# Fitting a minibinder to a phage head-tail connector protein

How do you cover a patch of leucines and aromatic rings when it is interrupted by polar side chains and bordered by a charged loop? That is the problem posed by this phage head-tail connector protein from Bacillota.

Target sequence: MLSLDTVKEFLRIDHNEEDGYLSVLLLLAKELCENYLRISPLDDEKECIRQAQLLVISHFYERRDGTPVPSAVYRLLDAYRNEVF

Starting binder, 72 residues: SLEREAAELKRQIREANAELQRLEAEKAEASEEEREEIQRRIDEVQRRMARLLYELAFVQERMYLEAMAAAQ

In silico complex, binder last:
């Protein structure tokens, strides 16, 4: 599972003021990807899975108005699914 | 419907954003002693916002999956 420190490094966040918000985004990204792929737990070692989660988190960190996740999230998850099957 | 669920969640997200704007303005004018309490209120609204985004993301994922299935 991605760590809060990893996410903050990715987003270049150097404060703790939004740690509660980011923690919920971590959970959201994990569960959204698990639900899409219909697997649990996620293969955290796979780079496309890590990138999909980071894109979800980055998206909701940058846009807090309900805009849907970018289609690149689903393309990364589809690439993983096609590799396995 | 998924569309009605999404619209209601988006309405609540707009309300939470408006509340954050009011709290940030209040914090900017607050004394140092007052800022800690205002920050706790901001944290609460941010957590509510994150939960609303969480719920909306799953509704939108279902909408995406249904659109993909219909295209098959």
């Amino acid at each position: 599972m991605l760590s809060l420190d990893t996410v903050k490094e990715f987003l270049r966040i150097d404060h703790n003021e939004e740690d509660g918000y980011l923690s919920v985004l971590l959970l959201l990204a994990k569960e959204l990807c698990e639900n899409y792929l219909r697997i649990s737990p996620l293969d955290d070692e796979k780079e496309c899975i890590r990138q999909a989660q980071l894109l979800v988190i980055s998206h909701f960190y940058e846009r807090r108005d309900g805009t849907p996740v970018p289609s690149a999230v689903y393309r990364l998850l589809d690439a993983y699914r096609n590799e396995v099957f | 419907s998924l569309e009605r669920e999404a619209a209601e969640l988006k309405r609540q997200i707009r309300e939470a954003n408006a509340e954050l704007q009011r709290l940030e303005a209040e914090k900017a004018e607050a004394s140092e002693e007052e800022r800690e309490e205002i920050q706790r209120r901001i944290d609460e609204v941010q957590r509510r916002m994150a939960r609303l985004l969480y719920e909306l993301a799953f509704v939108q994922e279902r909408m995406y999956l249904e659109a993909m299935a219909a295209a098959q």

All structures and binding effects here are computed, and none has been tested experimentally. The binder's second helix lies along the target's helical face, while its first meets the loop around target Asp65. Each round changes the binder, starting from the running best.

## The central patch and its borders

Let's talk about p.Arg41Gln/p.Leu53Gln/p.Ala57Met. Arg41 has no steady contact, Leu53 rests on target Tyr21, Phe60 and Arg64, and Ala57 on target Leu28 and Phe60. The combination is predicted to hurt binding badly. Gln53 hydrogen-bonds to target Tyr21 and Met57 reaches target Leu32, but binder Asn17 loses its hydrogen bond to the target Arg64 backbone. Polarity and extra bulk may both fit poorly here.

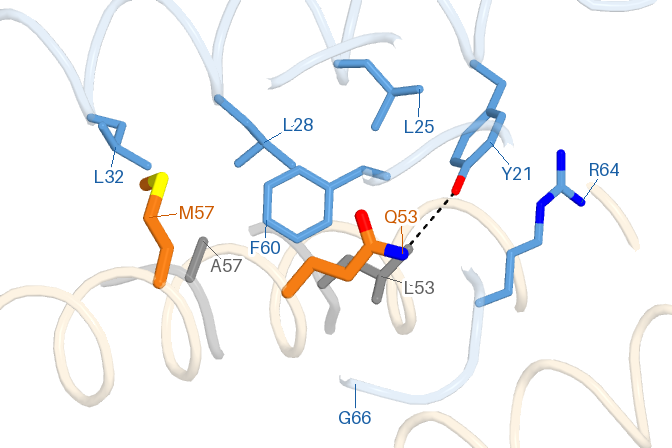
The changes p.Leu53Gln/p.Ala57Met near target Tyr21, Leu28 and Phe60, with old side chains gray, new ones orange and target residues blue. Only one of the repeated predictions is pictured each time, with dashes for its possible hydrogen bonds; only those that persist from model to model count as bonds in the text.

In p.Lys10Asn/p.Tyr54Glu, Lys10 only grazes target Gly66, whereas Tyr54 covers target Leu27 and Leu28 and hydrogen-bonds to target Glu31. This mutant should bind far less avidly than the running best. No reliable pose emerges; plausibly, Glu54 uncovers the leucines and repels target Glu31.

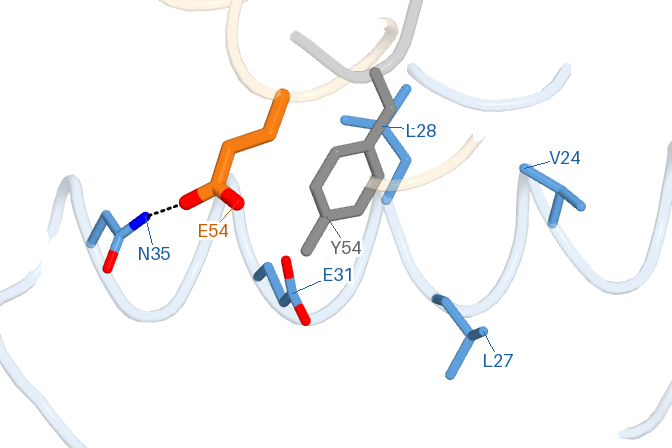
The change p.Tyr54Glu beside target Leu27, Leu28 and Glu31.

Next, p.Asp43Tyr/p.Tyr64Phe replaces an aspartate brushing target Glu17 and a tyrosine lying against target Tyr36 and Tyr74. Predicted binding afterward is much weaker. The model cannot place this binder confidently, so the missing hydroxyl and the added ring both remain suspects.

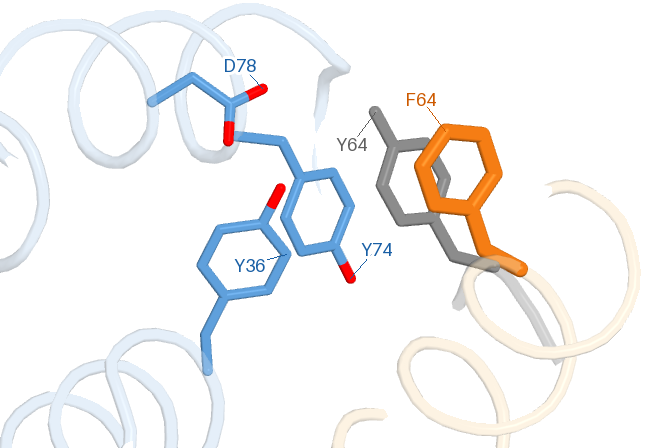
The change p.Tyr64Phe near target Tyr36 and Tyr74, with the variant laid onto the earlier design's pose.

Let's talk about p.Phe58Met/p.Leu65Ala. Phe58 spans target Glu31, Leu32 and Asn35, and Leu65 meets target Tyr36. The pair is expected to hurt binding severely. Met58 keeps only target Asn35 and Ala65 has no steady partner, so lost nonpolar coverage is the likely cost.

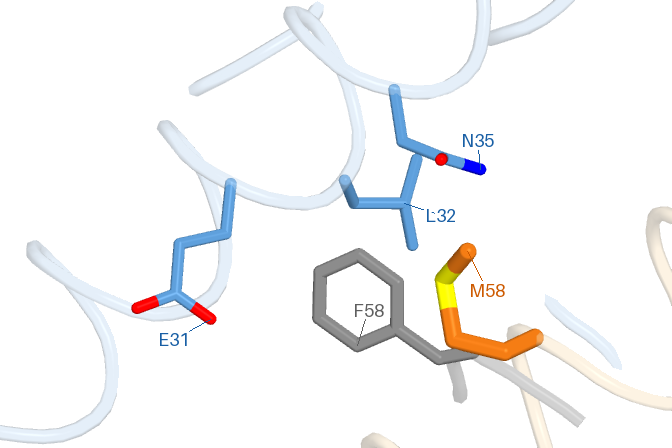
The change p.Phe58Met beside target Glu31, Leu32 and Asn35.

With p.Ile38Val/p.Gln46Leu/p.Tyr54Phe, we alter the noncontacting Ile38, a glutamine skimming target Tyr21 and its neighbors, and the tyrosine bonded to target Glu31. The mutant should bind much less avidly. Leu46 gains packing on target Gly20, Tyr21 and Val24, but Phe54 loses target Leu27 and the hydrogen bond, which may outweigh that gain.

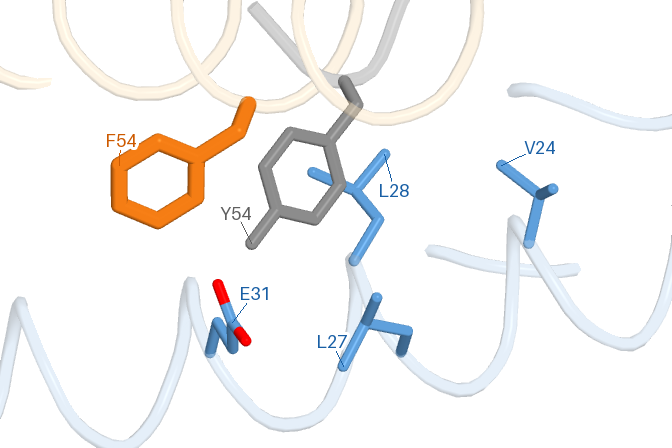
The change p.Tyr54Phe near target Leu27, Leu28 and Glu31.

## The loop and the helical face

The changes p.Ile13Leu/p.Asn17Gly/p.Gln60Glu all face the loop. Ile13 touches target Asp65, Asn17 hydrogen-bonds to the target Arg64 backbone, and Gln60 bonds to the target Gly66 backbone while resting on target Pro68. Computed binding is far weaker, with no trustworthy pose. Glycine has no side chain to bond with, and glutamate cannot donate to a carbonyl, so both polar anchors may be gone.

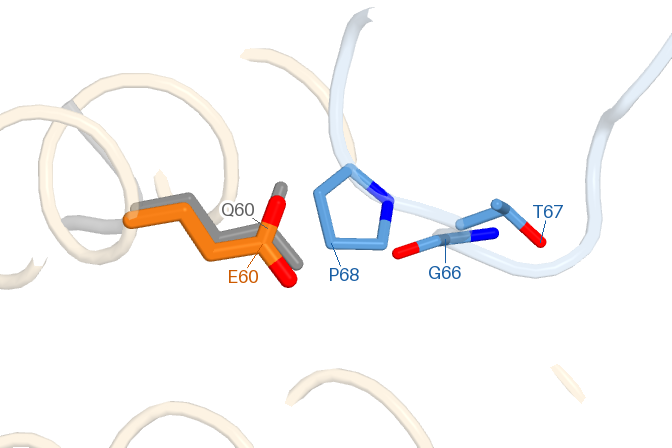
The change p.Gln60Glu beside target Gly66, Thr67 and Pro68.

Let's talk about p.Ala50Phe/p.Leu53Tyr/p.Phe58Leu. Ala50 sits against target Tyr21 and Val24, Leu53 against target Tyr21, Phe60 and Arg64, and Phe58 over target Leu32. The set is predicted to hurt binding greatly. Phe50 reaches target Leu27 and Leu28 and Tyr53 bonds to target Tyr21, but Leu58 hardly makes contact and binder Tyr54 loses its hydrogen bond. The new rings probably disturb their neighbors' seating.

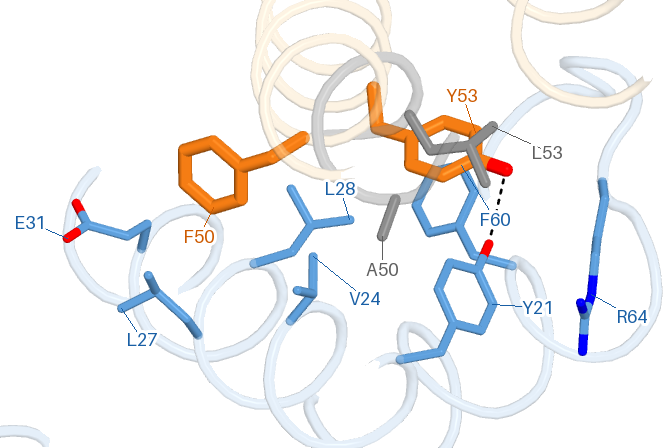
The changes p.Ala50Phe/p.Leu53Tyr near target Tyr21, Val24, Leu28 and Phe60.

In p.Lys10Gln/p.Ala57Leu/p.Glu61Asp, Lys10 starts at the fringe and Ala57 against target Leu28 and Phe60. Glu61 lies on target Leu32 and Tyr36 and hydrogen-bonds to target Asn35. This mutant should bind far less avidly. Gln10 bonds to the target Gly66 backbone, but Leu57 loses target Phe60, Asp61 seems too short to pack, and binder Glu24 nears the like-charged target Glu18.

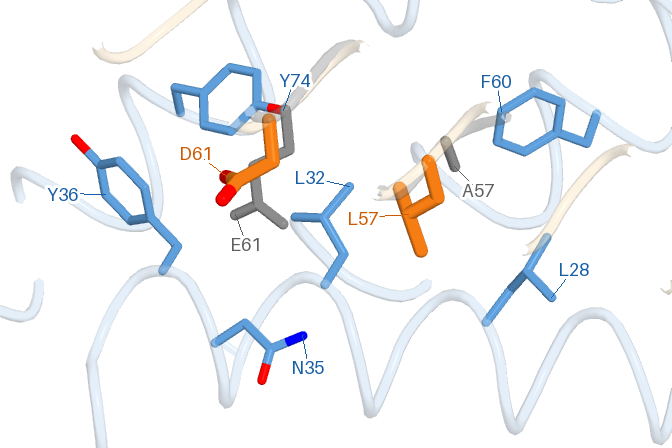
The changes p.Ala57Leu/p.Glu61Asp among target Leu28, Leu32, Tyr36 and Phe60.

Then p.Glu61Ser/p.Leu65Phe replaces two residues that share target Tyr36. Modeled binding is much weaker, and the binder's placement is uncertain. Serine may leave a gap that a ring one turn away cannot fill.

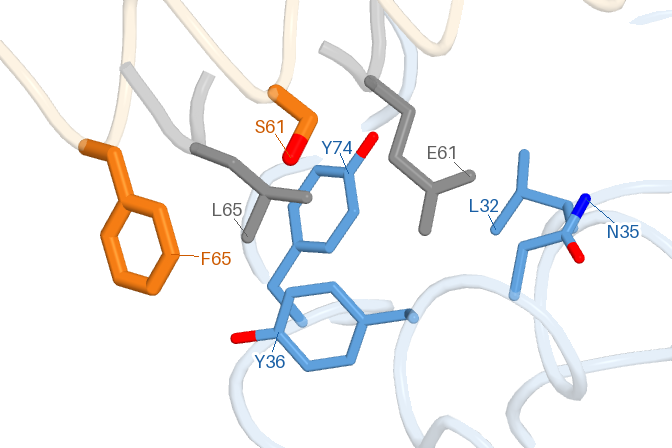
The changes p.Glu61Ser/p.Leu65Phe near target Leu32, Asn35 and Tyr36.

Let's talk about p.Ile13Gln/p.Ala57Trp, at the contacts with target Asp65 and with target Leu28 and Phe60, respectively. It is expected to hurt binding heavily. There is no dependable pose, but crowding by tryptophan would fit the results with methionine and leucine at 57.

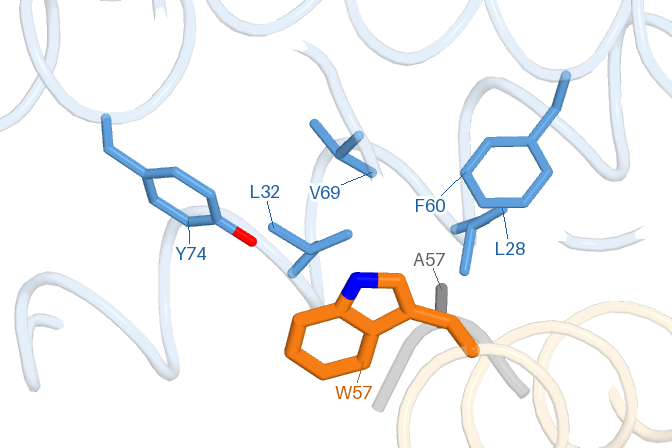
The change p.Ala57Trp near target Leu28, Leu32 and Phe60.

In p.Arg51Val/p.Leu56Tyr/p.Gln60Ala, Arg51 brushes target Val24, while Leu56 and Gln60 both engage target Gly66. The mutant should bind much less avidly, and no convincing pose is found. Alanine cannot make the glutamine's hydrogen bond, and tyrosine may crowd the loop.

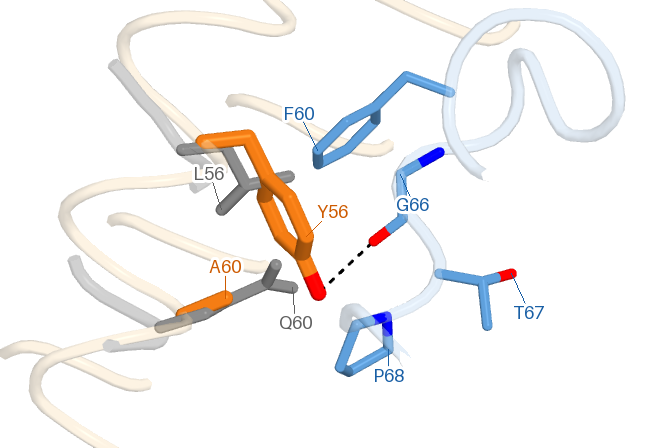
The changes p.Leu56Tyr/p.Gln60Ala beside target Gly66 and Pro68.

## Around target Leu32 and Tyr36

The pair p.Glu61Met/p.Ala71Asn replaces the glutamate that touches target Leu32, Asn35 and Tyr36, plus an alanine without steady contacts. Predicted binding is stronger, and this becomes the running best. Met61 gives up the hydrogen bond but packs against all three residues and target Tyr74. A long, uncharged chain probably suits this aromatic corner, although Asn71, still out of contact, is not tested separately.

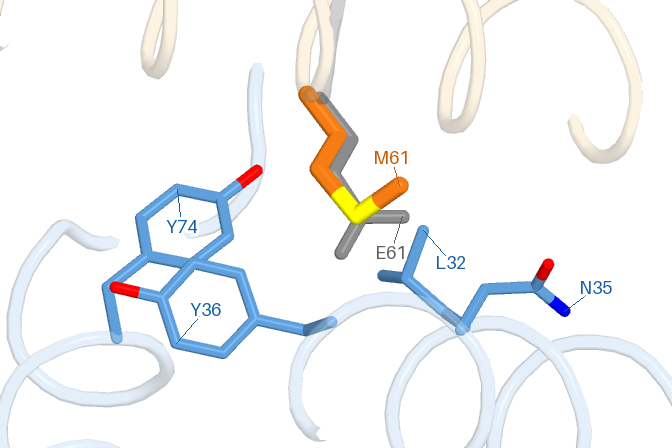
The change p.Glu61Met among target Leu32, Asn35, Tyr36 and Tyr74.

With Met61 and Asn71 carried forward, let's talk about p.Phe58Met/p.Tyr64Arg. The old rings cover target Glu31, Leu32 and Asn35, and target Tyr36 and Tyr74, respectively. The swap is predicted to hurt binding badly. Met58 loses target Glu31, Arg64 of the binder loses target Tyr36, and binder Tyr54 loses its hydrogen bond. Flexible chains seem poor substitutes for these flat surfaces.

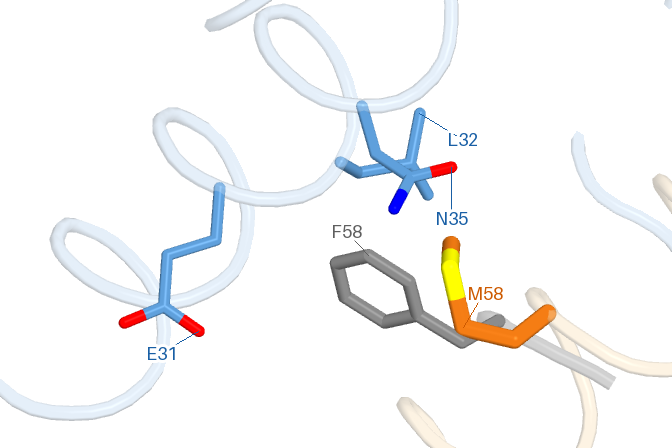
The change p.Phe58Met near target Glu31, Leu32 and Asn35.

Next, p.Ile13Asp/p.Met49Glu/p.Phe58His alters residues resting on target Asp65, Arg64 and Leu32, respectively. The mutant should bind far less avidly, and its pose is unresolved. Asp13 may repel target Asp65, and all three replacements sacrifice hydrophobic surface.

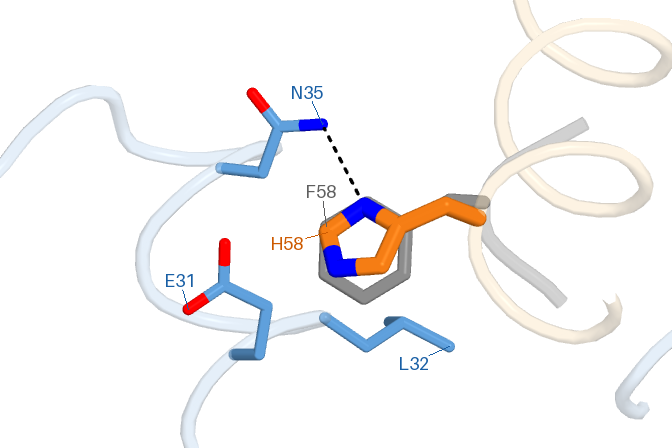
The change p.Phe58His beside target Glu31, Leu32 and Asn35.

In p.Leu53Gln/p.Tyr54Phe, we revisit the leucine on target Tyr21, Phe60 and Arg64 and the tyrosine bonded to target Glu31. Computed binding is much weaker. Gln53 hydrogen-bonds to target Tyr21 and the target Phe60 backbone, but Phe54 cannot bond to the glutamate. The binder shifts and its Ile13 and Asn17 lose their loop contacts, suggesting that the original pair helps set its position.

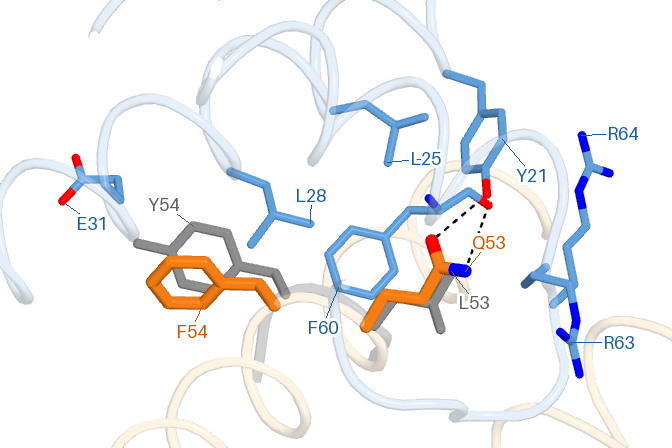
The changes p.Leu53Gln/p.Tyr54Phe near target Tyr21, Leu28, Glu31 and Phe60.

Let's talk about p.Phe58Trp/p.Tyr64Leu, replacing the ring over target Leu32 and the one against target Tyr36 and Tyr74. It is expected to hurt binding severely. Trp58 packs on target Asn35 and Tyr36 instead, Leu64 finds no steady contact, and the binder shifts. A new salt bridge from binder Arg51 to target Glu31 apparently cannot make up for the lost packing and Tyr54 hydrogen bond.

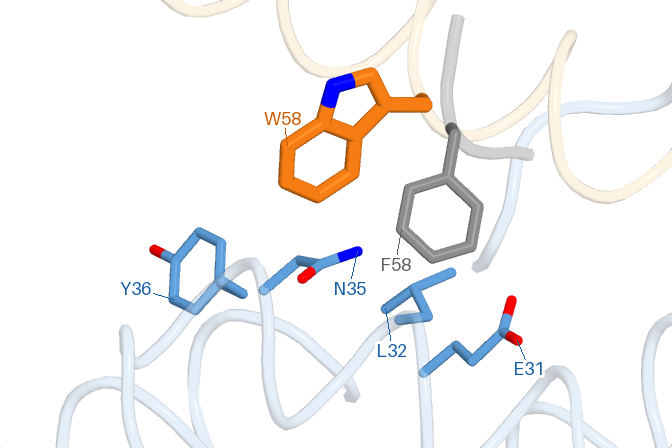
The change p.Phe58Trp near target Leu32, Asn35 and Tyr36.

## The acidic edges and target Tyr21

In p.Ile13Leu/p.Asp43Lys/p.Arg47Ile, Ile13 touches target Asp65, Asp43 grazes target Glu17, and Arg47 rests on target Gly20. This mutant should bind more avidly, and it becomes the running best. The new residues keep the same partners, so contacts do not explain the gain, though Lys43 may relieve repulsion near target Glu17. Leu13 appears tolerated, pointing to Gly17 or Glu60 for the earlier loss in the loop round.

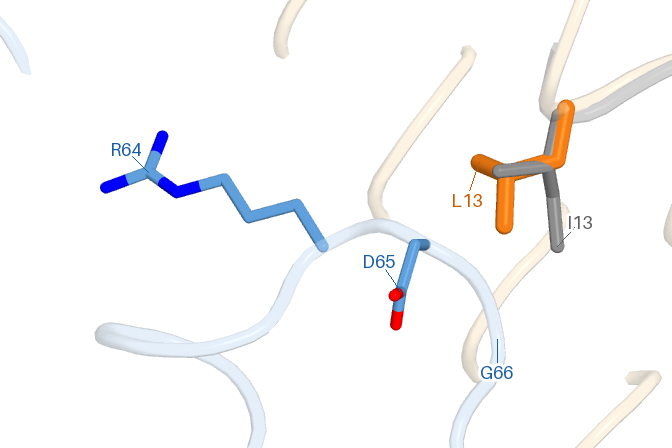
The change p.Ile13Leu beside target Arg64, Asp65 and Gly66.

On that background, p.Ala50Tyr/p.Leu53Tyr replaces the alanine against target Tyr21 and Val24 and the leucine against target Tyr21 and Phe60. Predicted binding is far weaker, with no credible pose. As before, two rings here probably demand too much room.

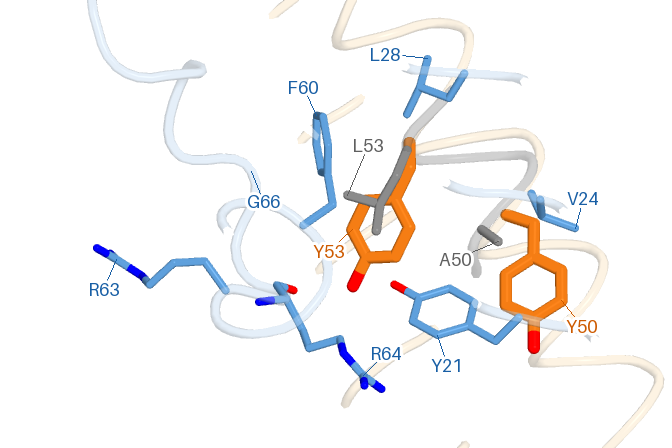
The changes p.Ala50Tyr/p.Leu53Tyr near target Tyr21, Val24 and Phe60.

## What the target asks of a binder

The best design overall carries p.Ile13Leu/p.Asp43Lys/p.Arg47Ile/p.Glu61Met/p.Ala71Asn. It is predicted to bind far better than the start, with a confidently modeled interface.

Final sequence: SLEREAAELKRQLREANAELQRLEAEKAEASEEEREEIQRRIKEVQIRMARLLYELAFVQMRMYLEAMAANQ

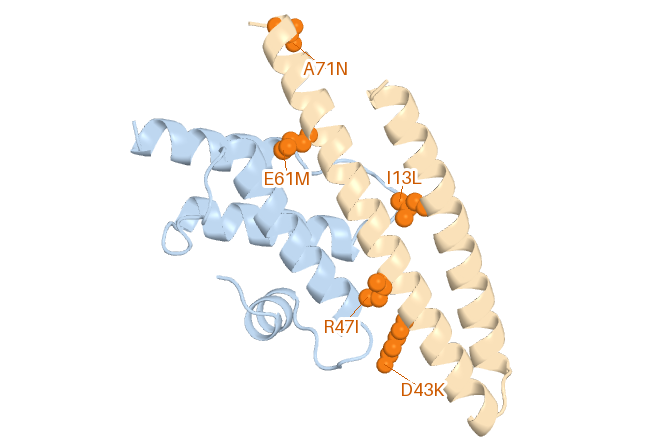
The final complex, with the target pale blue, the binder pale orange and side chains that differ from the start as orange spheres.

Because the changes come in groups, individual preferences are inferences. The predictions favor small residues at binder positions 50 and 57 and leucine at 53, fitted against target Tyr21, Val24, Leu28 and Phe60. They favor Tyr54, with its hydrogen bond to target Glu31, and Phe58 over target Leu32. Near target Tyr36 and Tyr74, they favor a long nonpolar chain at binder position 61, supported by Tyr64 and Leu65.

Along the target's loop, the modeled preference is for backbone hydrogen bonds from binder Asn17 and Gln60, with nonpolar packing from positions 13, 49 and 56. The predictions argue against crowding the central patch, trading its packing for new hydrogen bonds, shortening position 61, or placing acids opposite target Glu17, Glu31 and Asp65.